Researcher: The site on this bacterial ArsR family transcriptional regulator mixes an exposed aromatic ring and prolines with polar and charged side chains, mostly on helices and loops. How can a nanobody cover the greasy parts while satisfying the polar groups beside them?

The target is MESATATRMFEALSSPVRLAVFRRLVREGPEGMVASAIAEALDLPPTNLSFHLKNLSQAGLVSATQEGRFQRYRAHVEVMVELISYLAEDCCAGAFEQCIELPLPTAPGRRRSTTRPARPVTRPTR

The starting nanobody is QVQLQESGGGLVQPGGSLRLSCAASGSDFIINIMGWYRQAPGKQRELVAAINRDGDTVYADSVKGRFTISRDNAKNTVYLQMNSLKPEDTAVYYCTAILEGENEEYWGQGTQVTVSS

Predicted structure:
Amino acid sequence: MESATATRMFEALSSPVRLAVFRRLVREGPEGMVASAIAEALDLPPTNLSFHLKNLSQAGLVSATQEGRFQRYRAHVEVMVELISYLAEDCCAGAFEQCIELPLPTAPGRRRSTTRPARPVTRPTR
Amino acid sequence: QVQLQESGGGLVQPGGSLRLSCAASGSDFIINIMGWYRQAPGKQRELVAAINRDGDTVYADSVKGRFTISRDNAKNTVYLQMNSLKPEDTAVYYCTAILEGENEEYWGQGTQVTVSS
Repeated sequence: MESATATRMFEALSSPVRLAVFRRLVREGPEGMVASAIAEALDLPPTNLSFHLKNLSQAGLVSATQEGRFQRYRAHVEVMVELISYLAEDCCAGAFEQCIELPLPTAPGRRRSTTRPARPVTRPTR
Repeated sequence: QVQLQESGGGLVQPGGSLRLSCAASGSDFIINIMGWYRQAPGKQRELVAAINRDGDTVYADSVKGRFTISRDNAKNTVYLQMNSLKPEDTAVYYCTAILEGENEEYWGQGTQVTVSS
């Protein structure tokens, strides 16, 4: 994924309304929702929702199919996964397992506790 | 408060054209979105076209390529140029507006468009 593509997707998701629309469509799954149902679920005027859906569609985050007089929208979940993967590539300078392990510095006994402060750069696991 | 007044409706033959206008009046407001809905007898009201402050537009698929929405921000007026009119375009056309910072739609009284052979 190119940086410009990722930037356009983040710009589209930077609106609370567009983020809510996208997340609602993700939750709906492969069936998606017709535009009128989205407007009702989020209590939005159809004119307002139409601009938000256009923005999300132009960013590649949703798709629409015509069903008679209605448009049915679906989230592109695979594109969302690609965006997440783009952010996570080269995590921790390629030492991804070190990032994953940092949140559990601790806990003797069965209690997770705070004992070890998060420090800059851990010693290399060599 | 915002008041919306439509004009330009009427009777036209199939293939003909009409231009609807809608002027918003009132004080101390900035309009974010202006648009047009229509409702034929016995049918649900449907969005026809809308335009925001930046000039971005949306259209119903049934009118794309035939209708053009535009706006004059200085006059707070929206226009709908309707070309290649068909009998199925017969409806009452309503102007709407959403003010900056609000979600509520303000509505005009509607203007009748009749396309009859």

Modeller: The structures here are models, so every effect on binding is a prediction rather than a measurement. Numbering runs sequentially along each chain, without an antibody scheme. The residues being changed always belong to the nanobody.

Researcher: The first trial combines Ile51Met, Thr57Asn and Asn103Pro. In CDR2, Ile51 grazes target Phe51 and the Thr57 backbone hydrogen-bonds to target Lys54. In CDR3, Asn103 brushes target Leu44 and Pro45. What happens?

Modeller: Predicted binding is reduced relative to the start. The variant has no reliable placement on the target, so the contacts cannot tell us which change is responsible.

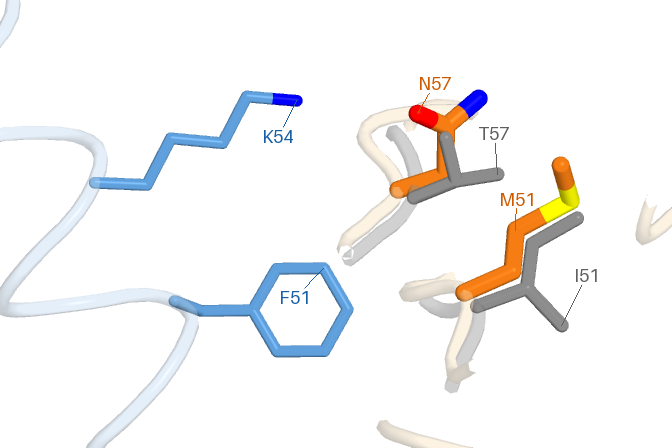
Thr57Asn and Ile51Met near target Phe51 and Lys54, with old side chains gray, new ones orange and target residues blue. Dashes in these pictures mark polar contacts in a single prediction; the text goes by what most predictions agree on, which may be fewer bonds.

Researcher: What about Val58Ile with Asn103Asp? Val58, in CDR2, rests against target Ser50, Phe51 and Lys54, while Asn103 has only its light contact.

Modeller: The calculation disfavors the pair and finds no dependable binding arrangement. Extra bulk at 58 or the new charge at 103 could be the cause. The start remains the running best.

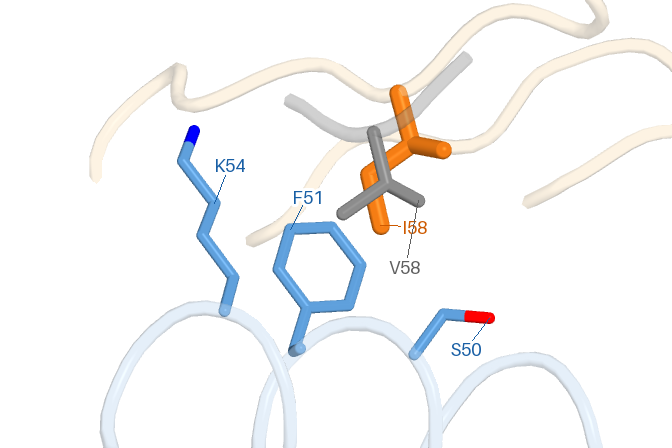
Val58Ile beside target Ser50, Phe51 and Lys54.

Researcher: Next come Asp56Arg and Thr96Gln. Asp56 in CDR2 lies against target Phe51, and Thr96 in CDR3 just reaches target Thr47.

Modeller: Predicted affinity decreases, and the docking is uncertain. Reversing a charge near target Lys54 might be unfavorable, but the longer side chain at 96 could also matter.

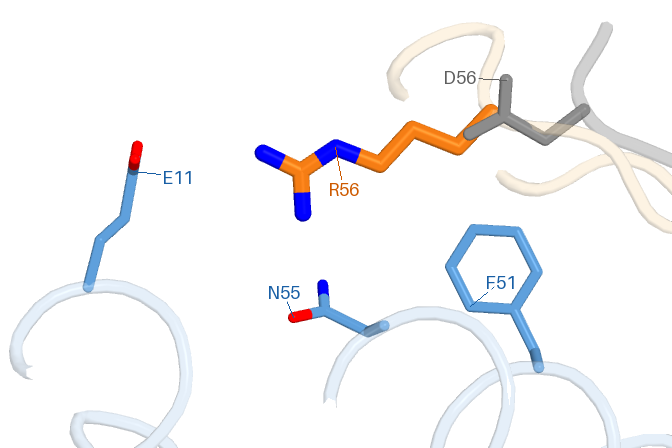
Asp56Arg with target Glu11, Phe51 and Asn55.

Researcher: And Ile33Val alone? This CDR1 residue contacts target Asn48 and Phe51.

Modeller: It is predicted to impair binding, with no trustworthy model of the complex. Valine is one carbon smaller, so it may cover the ring less completely.

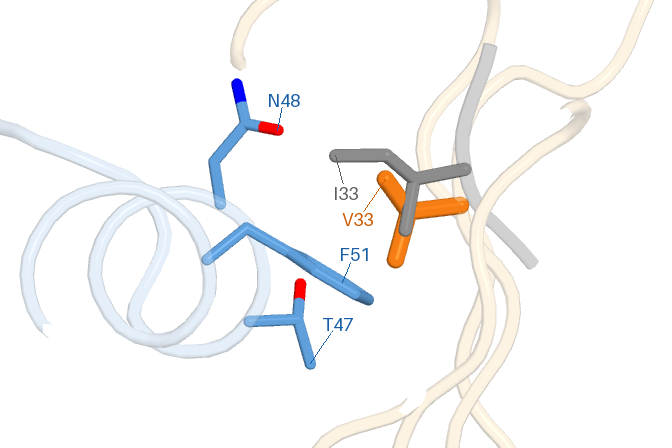
Ile33Val near target Thr47, Asn48 and Phe51.

Researcher: How does Ala50Tyr fare? The methyl of Ala50, in CDR2, meets target Thr47 and Phe51.

Modeller: Predicted binding is reduced, and the nanobody's position is unresolved. If a methyl already reaches the target, there is probably little room for a whole ring.

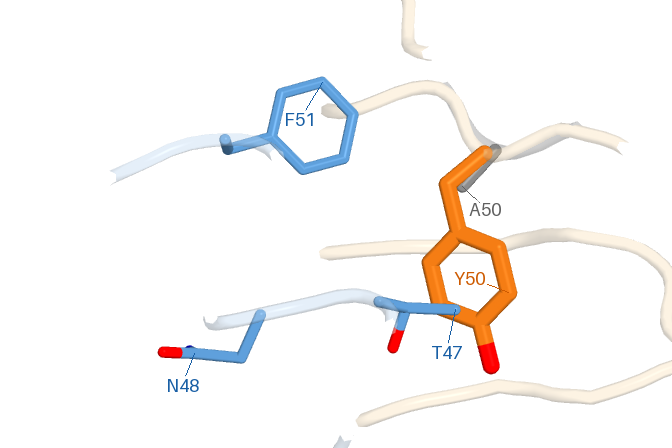
Ala50Tyr, overlaid on the earlier design's pose, with target Thr47, Asn48 and Phe51.

Researcher: Now take Thr96His and Ile98Phe, both in CDR3. Thr96 skims target Thr47, and Ile98 leans on target Pro45.

Modeller: These are disfavored by the calculation, and no convincing complex emerges. The new rings may crowd the target's Pro45 to Asn48 stretch, though their effects cannot be separated.

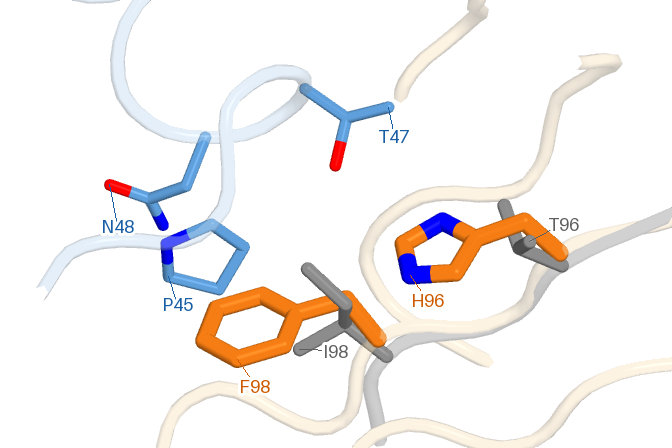
Ile98Phe and Thr96His, overlaid on the earlier design's pose, with target Pro45, Thr47 and Asn48.

Researcher: What does Val58Pro do, at the valine touching target Ser50, Phe51 and Lys54?

Modeller: Predicted affinity decreases, without a reliable bound model. Proline removes a backbone NH and valine's branched shape, which could disturb both the local strand and its fit to the target.

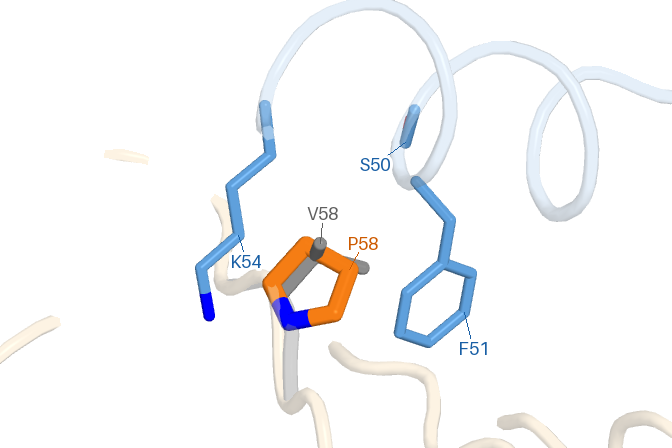
Val58Pro, overlaid on the earlier design's pose, with target Ser50, Phe51 and Lys54.

Researcher: Consider Ile51Tyr, Asn52Met and Val58Ile in CDR2. Ile51 grazes target Phe51, Asn52 sits against it, and Val58 touches it along with target Ser50 and Lys54.

Modeller: The set is predicted to impair binding and leaves the docking in doubt. Every replacement is larger, so crowding around the ring is plausible. The start is still the running best.

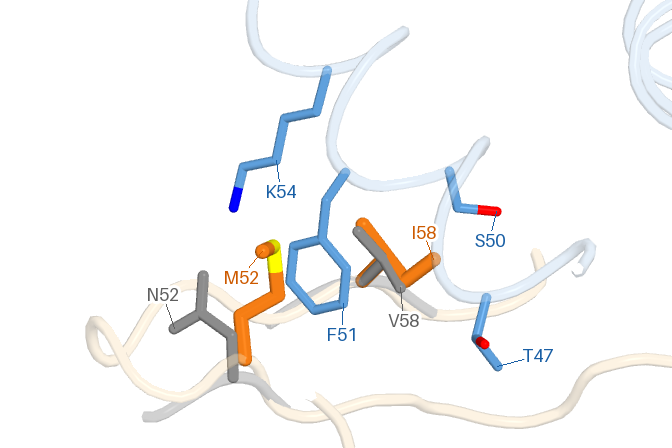
Val58Ile and Asn52Met, overlaid on the earlier design's pose, with target Thr47, Ser50, Phe51 and Lys54.

Researcher: What about Ile98Asn, replacing the side chain that leans on target Pro45?

Modeller: Predicted binding is greatly improved, making this the running best. Asn98 hydrogen-bonds to target Thr47 and to the backbone of target Asn48, and nestles against that residue. An amide can both donate and accept hydrogen bonds, so it probably satisfies polar groups that isoleucine cannot.

The nanobody also shifts. Its Val58 reaches target Asn55 and Gln58, and its Tyr59 backbone bonds to that glutamine. Meanwhile, the contacts of its Leu47 with target Thr47, Asp56 with target Phe51, and Thr57 with target Lys54 are lost.

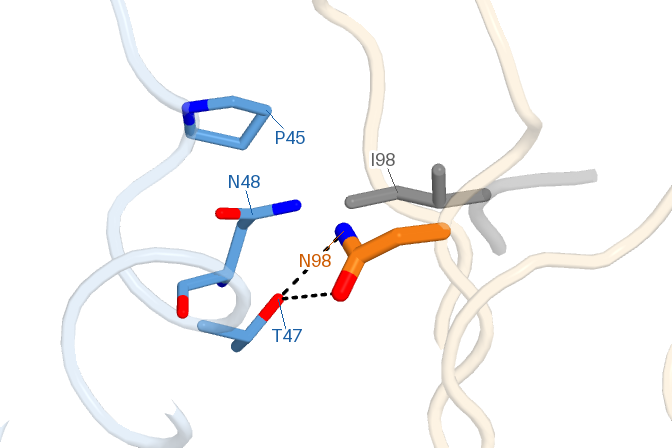
Ile98Asn with target Pro45, Thr47 and Asn48.

Researcher: On that background come Thr57Ala, Glu102Asp and Glu105Asp. Thr57 now brushes target Gln58. In CDR3, Glu102 grazes target Pro45, while Glu105 touches target Pro46 and Thr47, hydrogen-bonding to the threonine's side chain and backbone.

Modeller: Predicted affinity increases, and all three are carried forward. Ala57 and Asp102 remain peripheral. Asp105 keeps the bonds to target Thr47 and touches target Pro45 instead of Pro46. Nanobody Tyr37 gains a hydrogen bond to target Ser50, Thr96 settles against target Thr47, and Asn98 meets target Pro45. However, Asn98 loses its bond to the target Asn48 backbone, and Val58 leaves target Gln58. The shorter acid may let CDR3 sit closer, but no change is isolated here.

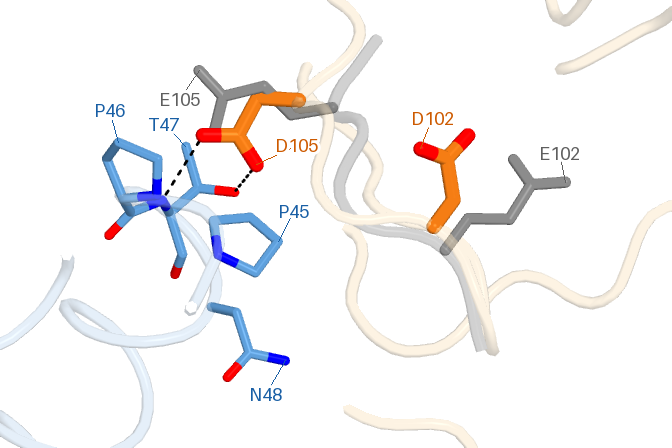
Glu105Asp and Glu102Asp with target Pro45, Pro46, Thr47 and Asn48.

Researcher: And Asn32Asp, at a CDR1 residue that only brushes target Asn48?

Modeller: Predicted binding is essentially unchanged, so the running best keeps Asn32. Asp32 does hydrogen-bond to target Asn48, but the bond may merely replace ones made with water.

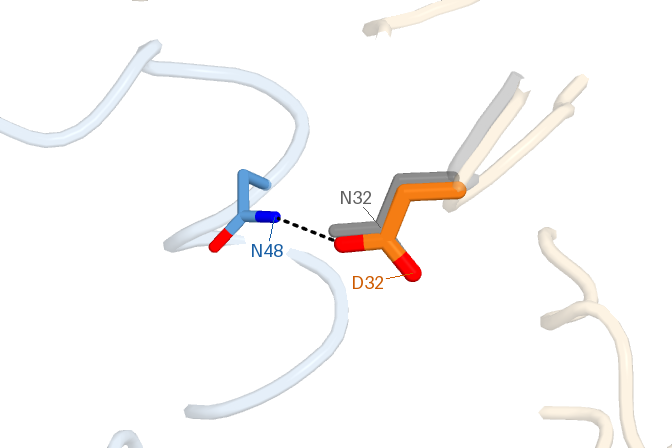
Asn32Asp beside target Asn48.

Researcher: The next trial pairs Asp56Phe with Val58Ile. Asp56 is now only lightly in touch with target Phe51, and Val58 lies against target Phe51, Lys54 and Asn55.

Modeller: Predicted affinity decreases sharply, with no credible placement. Both changes add bulk beside the ring and may obstruct it. Every variant containing Ile58 has been disfavored, but that change never appears alone.

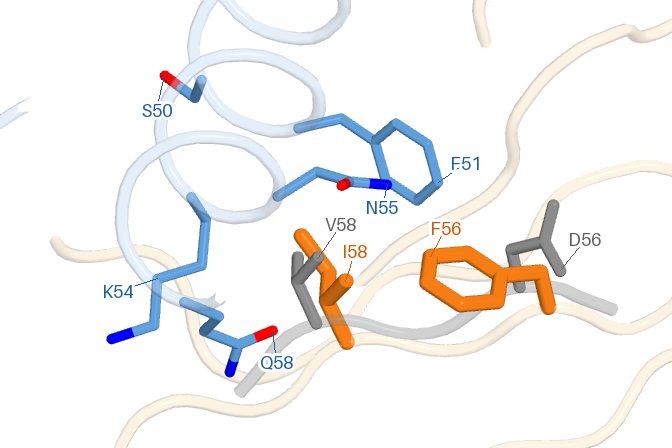
Val58Ile and Asp56Phe with target Ser50, Phe51, Lys54, Asn55 and Gln58.

Researcher: What of Ile33Tyr, Tyr59Val and Asp105Gly? Ile33 contacts target Asn48 and Phe51, the Tyr59 backbone bonds to target Gln58, and Asp105 touches target Pro45 and bonds to target Thr47.

Modeller: The calculation strongly disfavors them and cannot settle on a complex. Glycine removes the carboxylate that engages the threonine, and tyrosine may overfill a spot suited to isoleucine. The share of each change is unknown.

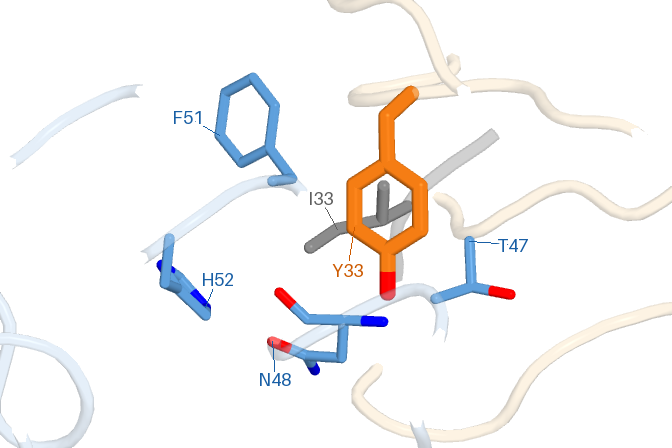
Ile33Tyr with target Thr47, Asn48, Phe51 and His52.

Researcher: Then there are Asn52Ala and Tyr59Lys in CDR2. Asn52 rests on target Phe51, and Tyr59 has that backbone bond to target Gln58.

Modeller: Predicted binding is improved, and both join the running best. Ala52 still touches the ring, and Lys59 keeps the bond, which needs no particular side chain. Nanobody Asp56 returns to target Phe51 and hydrogen-bonds to target Asn55, although Asp61 loses a salt bridge with target Lys54. A small nonpolar residue at 52 may let the loop close in, but the gain belongs to the pair.

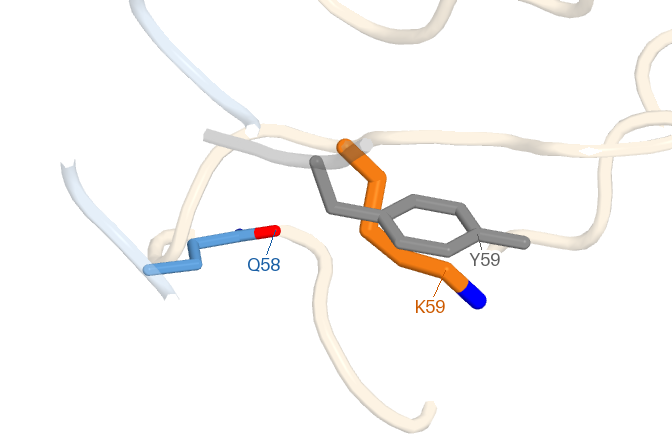
Tyr59Lys beside target Gln58.

Researcher: How about Thr96Ile and Gly101Met in CDR3? Thr96 sits against target Thr47, and Gly101 has no consistent contact.

Modeller: They are predicted to impair binding severely and are dropped. Neither new residue holds a lasting contact. Asn98 loses its contact with target Pro45 and its bond to target Thr47, and Asp56 leaves target Phe51. Added bulk at 96 or lost flexibility at 101 may reshape CDR3.

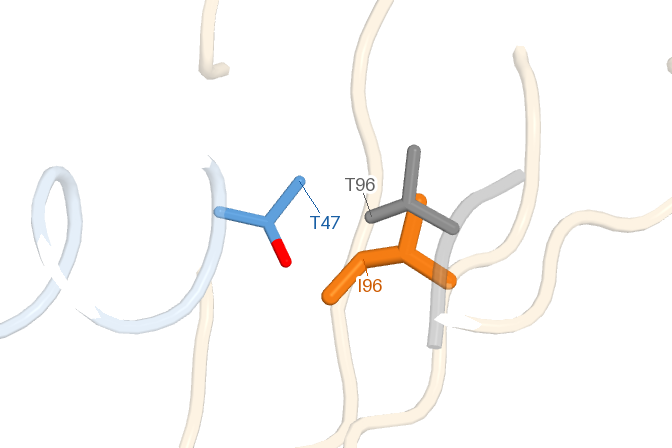
Thr96Ile near target Thr47.

Researcher: And Ala50Val, Asp56Glu and Lys59Gly? Ala50 and Asp56 both touch target Phe51, Asp56 bonds to target Asn55, and the Lys59 backbone bonds to target Gln58.

Modeller: Predicted binding is greatly reduced, and the bound arrangement is uncertain. Valine may crowd position 50, as tyrosine seems to, but the longer acid or a looser backbone could contribute.

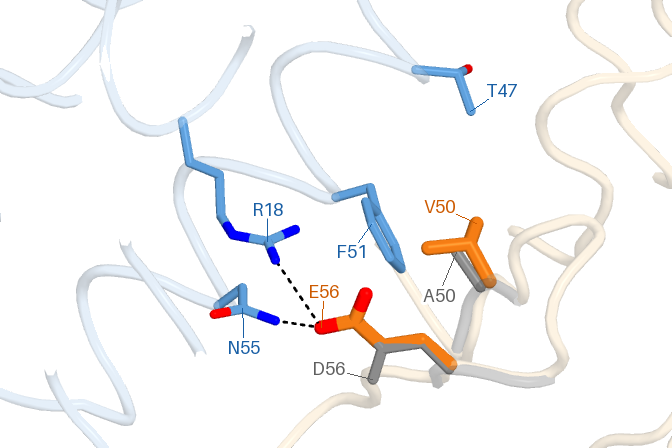
Asp56Glu and Ala50Val with target Arg18, Thr47, Phe51 and Asn55.

Researcher: Which design is best overall?

Modeller: The one carrying Asn52Ala, Thr57Ala, Tyr59Lys, Ile98Asn, Glu102Asp and Glu105Asp. Its predicted binding is greatly improved over the start, though confidence in the interface is only moderate.

Its sequence is QVQLQESGGGLVQPGGSLRLSCAASGSDFIINIMGWYRQAPGKQRELVAAIARDGDAVKADSVKGRFTISRDNAKNTVYLQMNSLKPEDTAVYYCTANLEGDNEDYWGQGTQVTVSS

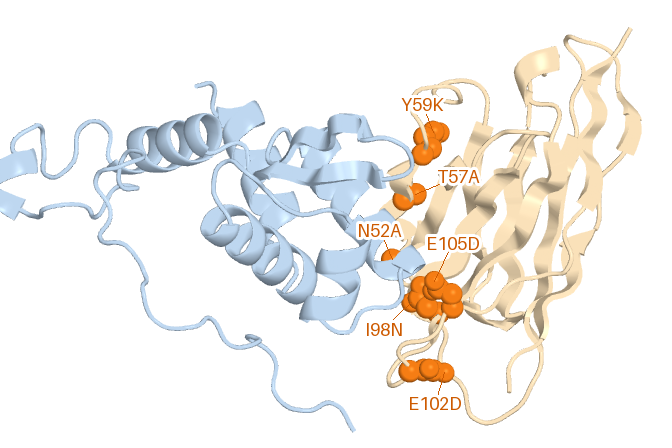
The whole final complex, with the target pale blue, the nanobody pale orange and side chains that differ from the start as orange spheres.

Researcher: So what does this target want from a binder?

Modeller: Around target Pro45, Thr47 and Asn48, the predictions favor short polar side chains. The clearest case is nanobody Asn98, which in the final model hydrogen-bonds to both the threonine and the asparagine. Asp105 also bonds to that threonine, while Thr96 and framework Tyr37 and Trp107 lie against it.

Around target Phe51, they favor a compact, mostly nonpolar surface formed by nanobody Ile33, Ala50, Ala52 and Val58, edged by Asp56 bonding to target Asn55. At the margins, the nanobody's Lys59 backbone engages target Gln58, its Gln44 the target's Arg69, and its Asn103 the target's Asp43.

The predictions argue against tyrosine at nanobody position 50, proline at 58 and trimming Ile33 to valine. Larger residues at 52, 56, 58 and 96 also look unfavorable, though that evidence comes only from combined changes. An extra hydrogen bond, like that of Asp32, need not raise predicted affinity.